# Editing a nanobody against the Inhibitor I9 domain of a Coccidioides protease

The target is the Inhibitor I9 domain of the subtilisin-like protease CPC735_005570 from Coccidioides posadasii.

Target sequence: SYIVVMRDGLSTDAFNSHTTQISGFRNEDRNVKASLKKTFDLNGLKGYSGTFDEATIRQIANDPAVKYIEHDRI

Starting nanobody (VHH), numbered sequentially rather than by an antibody scheme: QVQLQESGGGLVQAGGSLRLSCTTSGRNLIFILNSWFRQAPGEEREFVGAIRWADDTTYYADSVKGRFTISRDNAKNTFYLQMNSLKTEDTAVYYCAAGLNSRDPRSGEYDYWGQGTQVTVSS

Structure prediction before any mutation:
């Protein structure tokens, strides 16, 4: 699983749009490619955790709204 | 905290080969750009090459194209610079760098830098 931290200053609307887009991803022939577990907003620091397949995490990594991604230990 | 550590530097004859490694430790972050820079005494730091995490796209300075290859091993948190057909002008301290959201591989705007490893190419 992964922790995704959004760039500084990202609006709540932009954050919600991003998480909605990620939650809507589906692998048509395979298992769920995105399972968003928890969102956080800690004094403007926005992010989320979840389980994502490699194709989805690569899309997340290319999104300019994302500041960084960290592996969450399993 | 994140640390980058270069290894594999040394003395090599012109025409020879050397492989540099950059290992990341600390937080297990995904770096969207991983790069190599080099600096000879009295010169500005020069871009050598980079690799993009998402699709393994590589970028090289013109001076090293066809001779140097960047690759990575995500399981080892390591990326490499394979240097072939080395020339005396390749003599420099080589630095690895990693960017969390850097978009320009050549800009030098990377979040983390290694301490450098010396490469000396003798004739």
């Amino acid at each position: 699983s992964y922790i995704v931290v959004m760039r500084d200053g990202l609006s709540t609307d932009a954050f919600n749009s991003h998480t909605t887009q990620i939650s809507g991803f589906r692998n048509e022939d395979r298992n769920v490619k995105a399972s968003l577990k928890k969102t956080f907003d800690l004094n403007g620091l926005k992010g989320y955790s979840g389980t994502f397949d490699e194709a989805t995490i690569r899309q997340i990594a290319n999104d300019p709204a994302v500041k960084y991604i960290e592996h969450d230990r399993i | 905290q994140v640390q980058l550590q270069e290894s594999g530097g040394g003395l090599v004859q012109a025409g020879g080969s050397l492989r540099l490694s950059c290992t990341t430790s600390g937080r297990n972050l995904i770096f969207i750009l991983n790069s190599w820079f080099r600096q000879a005494p009295g010169e500005e730091r020069e871009f050598v090459g980079a690799i993009r995490w998402a699709d393994d796209t590589t970028y090289y300075a013109d001076s090293v194209k066809g001779r140097f290859t960047i690759s990575r091993d995500n399981a080892k948190n390591t990326f490499y610079l394979q240097m072939n057909s080395l020339k005396t002008e390749d003599t420099a301290v080589y630095y690895c760098a990693a960017g969390l959201n850097s978009r320009d591989p050549r800009s030098g705007e990377y979040d983390y830098w290694g301490q450098g490893t010396q490469v000396t190419v003798s004739s």

However plausible, the structures and binding effects described here are computed predictions, not measurements.

## N101->Q

The edit N101->Q, in the binder's CDR3, leaves predicted affinity about the same. Asparagine only grazes target V66 and K67, and glutamine, the same amide on a longer stalk, does no more. The starting sequence remains the working design, the best so far and the basis for comparison.

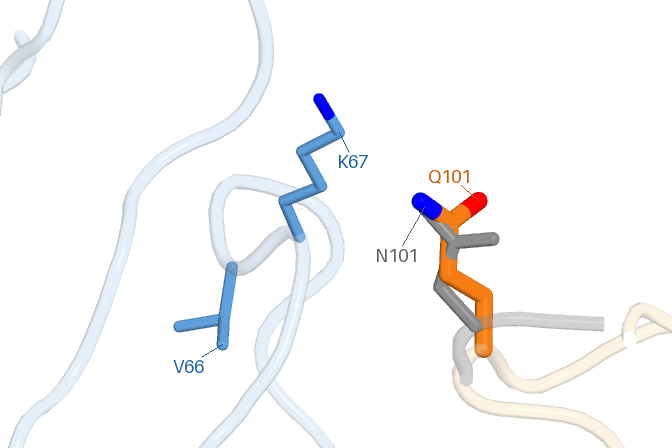
N101->Q beside target V66 and K67, with the old side chain in gray, the new one in orange and target residues in blue. Here and below, any dashes link polar atoms that lie close in one sampled model; a bond that most other predictions lack is treated as absent in the text.

## A54->E and L100->E

Together, A54->E in CDR2 and L100->E in CDR3 lower predicted affinity. In the working design, the backbone of binder A54 hydrogen-bonds to target R58, and binder L100 rests against target Y68. The edited binder cannot be placed reliably on the target. A carboxylate may be a poor partner for the tyrosine ring, but either edit could be responsible, and both are dropped.

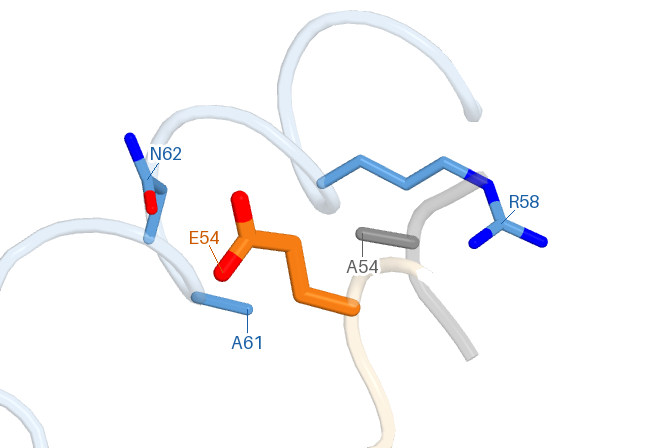
A54->E with target R58, A61 and N62.

## I30->H

Predicted affinity is much lower with I30->H in CDR1. Binder I30 nestles against target Y2 and I69, both in strands, and forms a backbone-to-backbone hydrogen bond with I69. With histidine, no dependable binding arrangement emerges. A flat, polar ring probably fits this hydrophobic patch poorly and may disturb the backbone pairing too. Isoleucine stays.

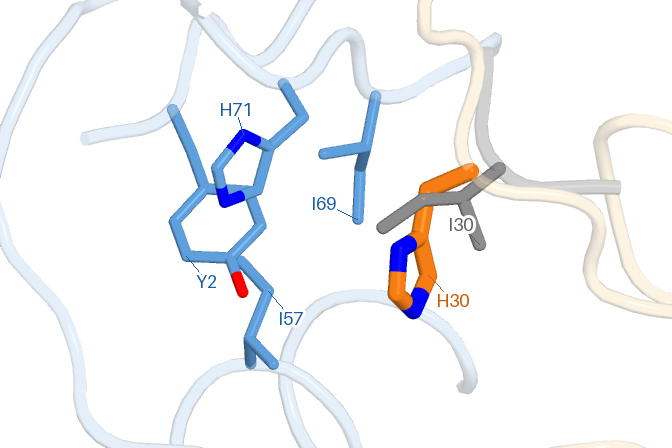
I30->H among target Y2, I57, I69 and H71.

## N28->S

The CDR1 edit N28->S makes little difference to predicted affinity. Either residue lies against target H71 and pairs with its backbone, a bond that needs no particular side chain. Serine adds a hydrogen bond to target R73, while binder R27 loses its packing against target E70. These changes may offset each other, and the edit is not kept.

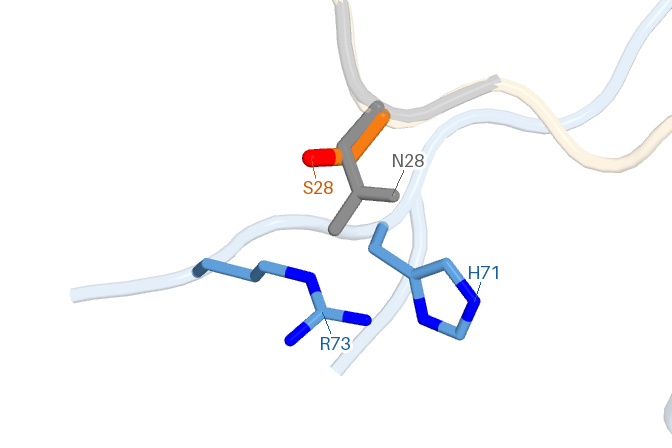
N28->S next to target H71 and R73.

## L33->I

With L33->I in CDR1, predicted affinity is essentially unchanged. Neither isomer makes a lasting contact with the target, which may be why moving the side chain's branch matters so little. Binder R27 again loses its packing against target E70, at no evident cost. The working design retains leucine.

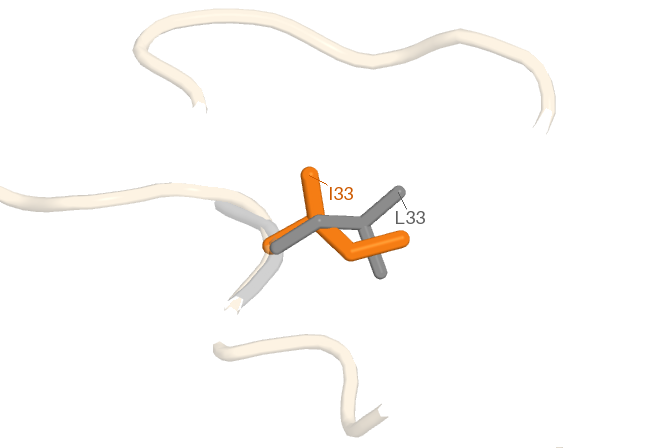
L33->I, with no target residue near enough to draw.

## L29->Y

The design carrying L29->Y in CDR1 roughly matches the working design in predicted affinity. Tyrosine covers target Y68 and E70 as leucine does, although binder R27 no longer presses against E70. The site seems to have room for an aromatic ring without rewarding the added bulk, so leucine stays.

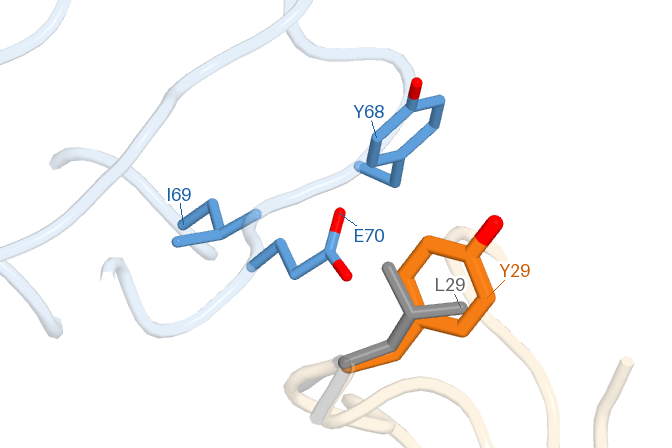
L29->Y against target Y68, I69 and E70.

## A54->Y

Predicted affinity holds about level after A54->Y in CDR2. Where alanine offers a backbone hydrogen bond to target R58, tyrosine lies along the target helix at R58, A61 and N62 and hydrogen-bonds to N62. The broader contact brings no clear gain, for reasons the structure does not reveal. The edit is set aside.

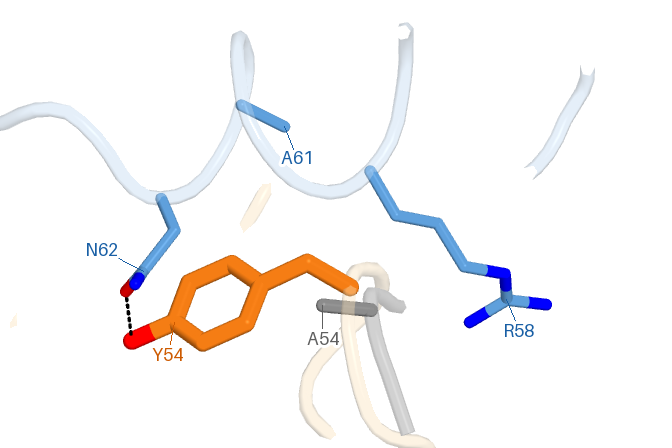
A54->Y alongside target R58, A61 and N62.

## I32->R and W53->Y

Together, I32->R in CDR1 and W53->Y in CDR2 give higher predicted affinity. Binder I32 only brushes target A61, whereas arginine hydrogen-bonds to the backbone of target A61, D63 and V66. Its long side chain, tipped with hydrogen-bond donors, suits the carbonyls that tend to lie exposed where a helix ends.

Binder Y53 keeps tryptophan's packing against target I57, R58 and A61 and adds a backbone hydrogen bond to R58, while binder A54 loses its own. Binder D56 also gains a salt bridge with target R58. The new polar contacts plausibly explain the gain, though neither edit can be credited alone. Both enter the working design.

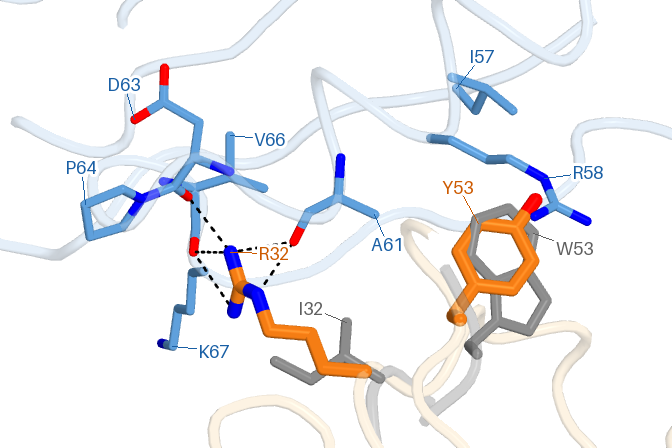
I32->R and W53->Y with target I57, R58, A61, D63, P64, V66 and K67.

## R32->D and Y53->A

Editing the same positions with R32->D and Y53->A makes predicted affinity much lower. No convincing bound structure replaces the one in which binder R32 bonds to the target backbone and Y53 covers the helix. Aspartate is short and cannot donate arginine's hydrogen bonds, and alanine lacks the ring that meets target I57, R58 and A61. Either loss could be decisive, and neither edit is kept.

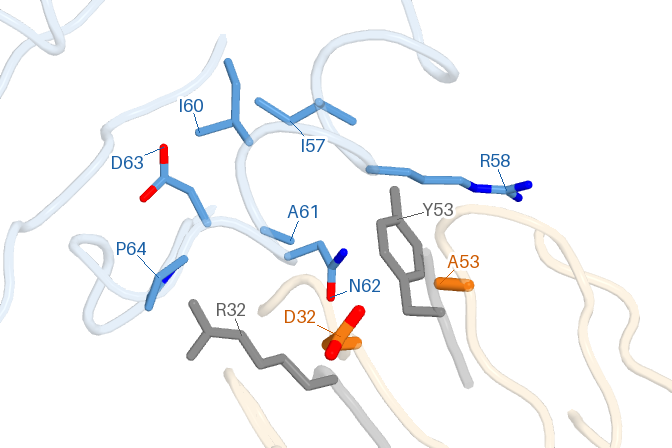
R32->D and Y53->A with target I57, R58, I60, A61, N62, D63 and P64.

## R27->N

Predicted affinity is lower after R27->N in CDR1. Binder R27 lies against target E70 and forms a salt bridge with it, but the shorter, neutral asparagine has no persistent target contact. Elsewhere, binder R32 gains packing against target A61 and V66, and binder Y53 loses contact with target I57. The missing charge pair is the likeliest cause, and arginine is retained.

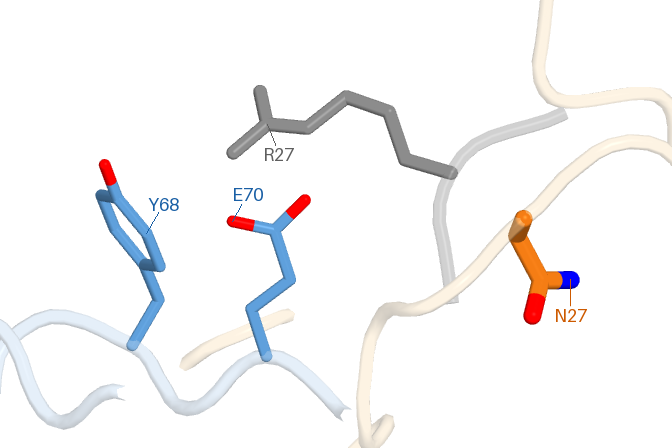
R27->N near target Y68 and E70.

## L29->H

The CDR1 edit L29->H results in much lower predicted affinity. Histidine touches target Y68 and E70 just as leucine does, so the contacts alone do not explain the drop. Because tyrosine is tolerated here in the starting design, ring size is an unlikely cause; the polar imidazole may instead be costly to bury. The working design keeps leucine.

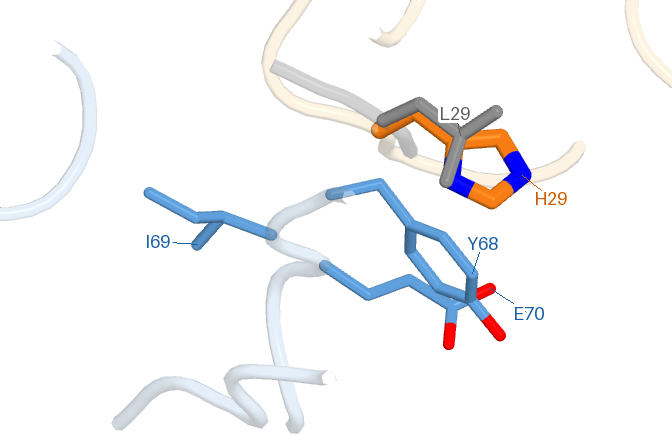
L29->H against target Y68, I69 and E70.

## L100->G

With L100->G in CDR3, predicted affinity is higher. Leucine leans on target Y68, whereas glycine makes no stable target contact, and binder F31 now meets Y68 instead. Other contacts shift as well: binder I30 leaves target Y2, and binder R32 trades its hydrogen bonds to the backbone of target A61 and D63 for packing against A61 and N62.

Removing a side chain and freeing the backbone may let the loops settle into a better overall fit. A residue that touches the target is therefore not necessarily helping. The edit joins the working design.

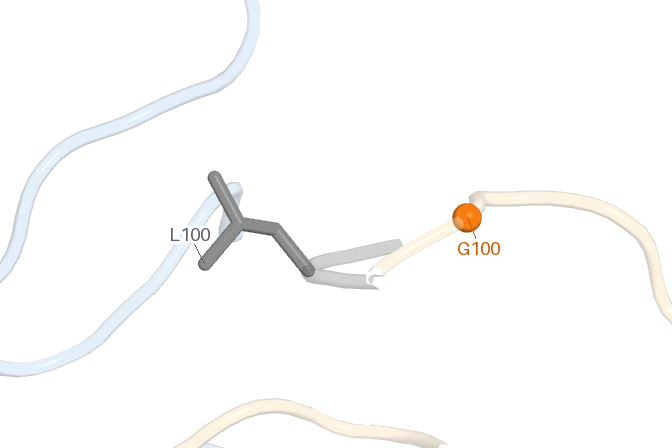
L100->G, with the old binder laid onto the new pose and no target residue close enough to draw.

## N101->S

The edit N101->S in CDR3 has no clear effect on predicted affinity. In the current working design, binder N101 sits against target loop residues R7 and P64. The smaller serine reaches only R7, suggesting that the proline contact contributes little. Asparagine stays.

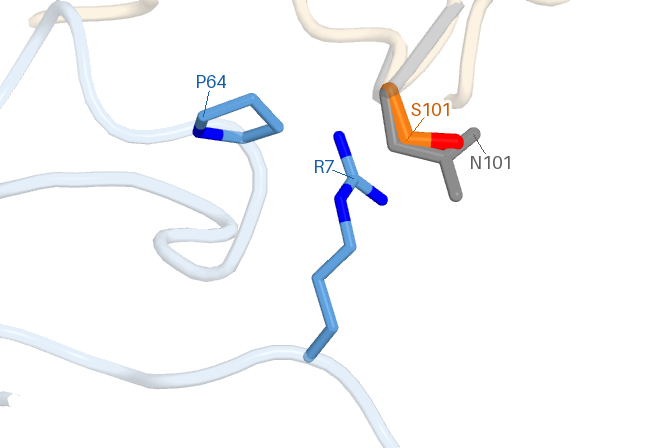
N101->S beside target R7 and P64.

## Y53->R and A54->D

The design combining Y53->R and A54->D in CDR2 has much lower predicted affinity. Beforehand, both binder residues hydrogen-bond through their backbones to target R58, with Y53 resting on target R58 and A61, and A54 on target N62. Afterward, the binder's placement is uncertain. The new arginine may be repelled by target R58, and aspartate may be costly to strip of water, but their effects cannot be separated. Both are discarded.

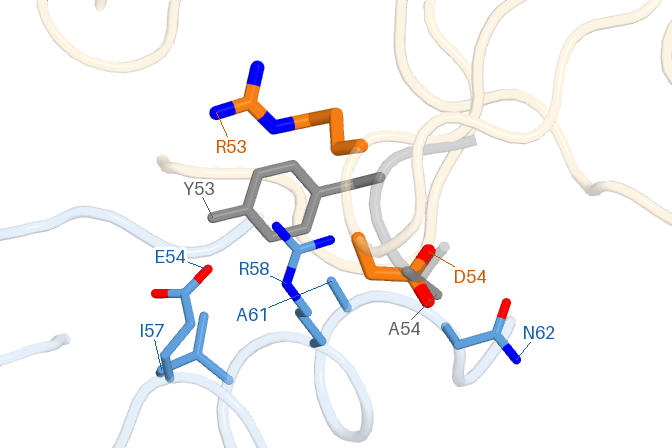
Y53->R and A54->D, laid onto the earlier design's pose, with target E54, I57, R58, A61 and N62.

## N101->Q alongside G100

Made next to binder G100, N101->Q again leaves predicted affinity about where it is. Glutamine keeps asparagine's contact with target R7 but not with P64, and the backbone of binder G100 gains a hydrogen bond to R7. This CDR3 position appears indifferent among the neutral polar side chains tried. The working design is unchanged.

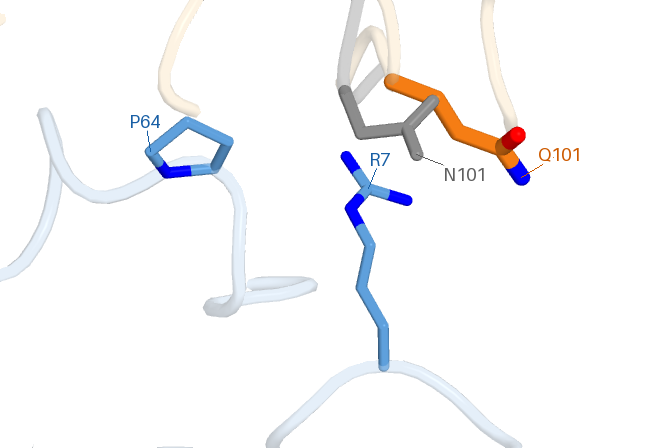
N101->Q beside target R7 and P64.

## R27->N and A54->E

Predicted affinity is much lower when R27->N in CDR1 is paired with A54->E in CDR2. The salt bridge from binder R27 to target E70 disappears, and binder Y112 loses contact with target Y68. Binder E54 preserves alanine's backbone bond to target R58 and its packing against N62. It adds a hydrogen bond to N62 but forms no salt bridge with R58.

R27->N is unfavorable alone in an earlier working design, so it probably contributes here, while the glutamate's share is unknown. Neither edit is carried forward.

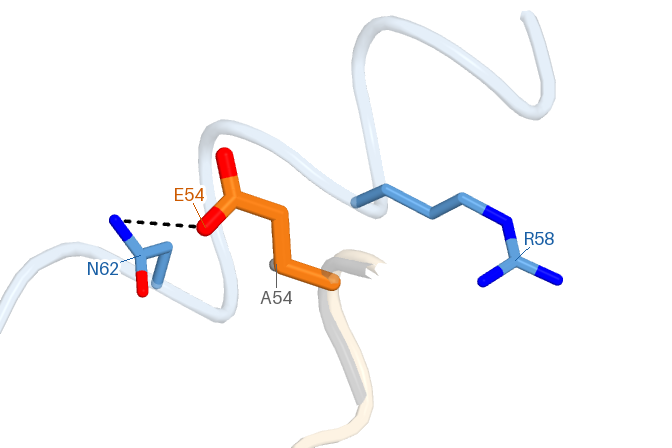
A54->E with target R58 and N62.

## N28->D

After N28->D in CDR1, predicted affinity is about the same. Aspartate maintains the backbone pairing with target H71, adds packing against H71 and R73, and forms a salt bridge with R73. As with serine, reaching R73 brings no clear benefit, perhaps because water competes well for this arginine near the end of the chain. The edit is not adopted.

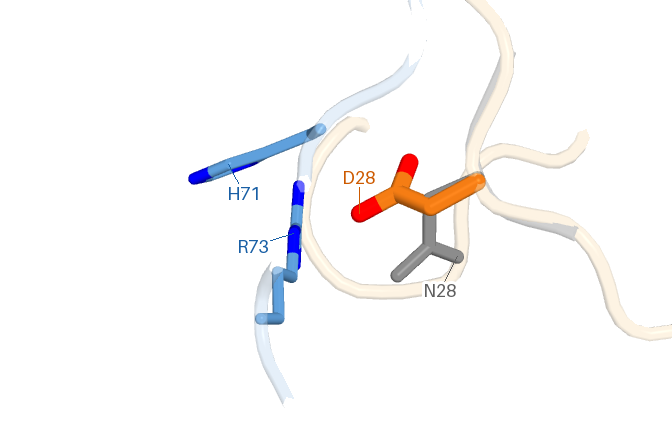
N28->D next to target H71 and R73.

## The design with I32->R, W53->Y and L100->G

The best design overall carries I32->R, W53->Y and L100->G. Its predicted affinity is much higher than that of the starting design, and its interface is modelled with moderate confidence.

Final sequence: QVQLQESGGGLVQAGGSLRLSCTTSGRNLIFRLNSWFRQAPGEEREFVGAIRYADDTTYYADSVKGRFTISRDNAKNTFYLQMNSLKTEDTAVYYCAAGGNSRDPRSGEYDYWGQGTQVTVSS

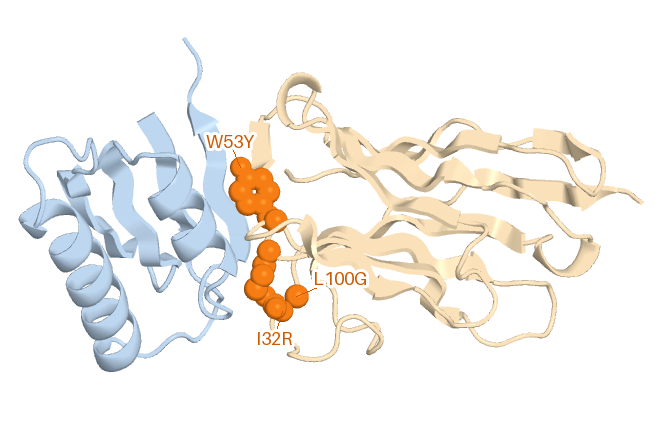
The whole final complex, with the target in pale blue, the binder in pale orange and the side chains that differ from the start as orange spheres.

## What this target wants from a binder

The predictions favor a CDR1 that runs along the target strand from Y68 to H71, with binder positions 28 and 30 supplying backbone hydrogen bonds. They prefer arginine at 27 to pair with target E70, leucine or tyrosine at 29 to cover target Y68 and E70, and hydrophobic isoleucine at 30 against target I69. Binder V2, F31 and Y112 also gather around target Y68, and glycine is preferred to leucine at binder position 100.

At the target helix, the favored combination is arginine at binder position 32, near target A61 and N62, with tyrosine at 53, against target R58 and A61. The binder backbone at 53 and 54 provides hydrogen bonds to target R58.

The predictions argue against histidine at binder position 29 or 30 and against replacing R27 with asparagine. They also disfavor designs that lose the aromatic ring at 53 or place an acid at 32, 54 or 100, although those edits appear only in pairs. Polar swaps at 28 and 101, isoleucine at 33 and tyrosine at 54 are tolerated, but none raises predicted affinity, even where it adds contacts.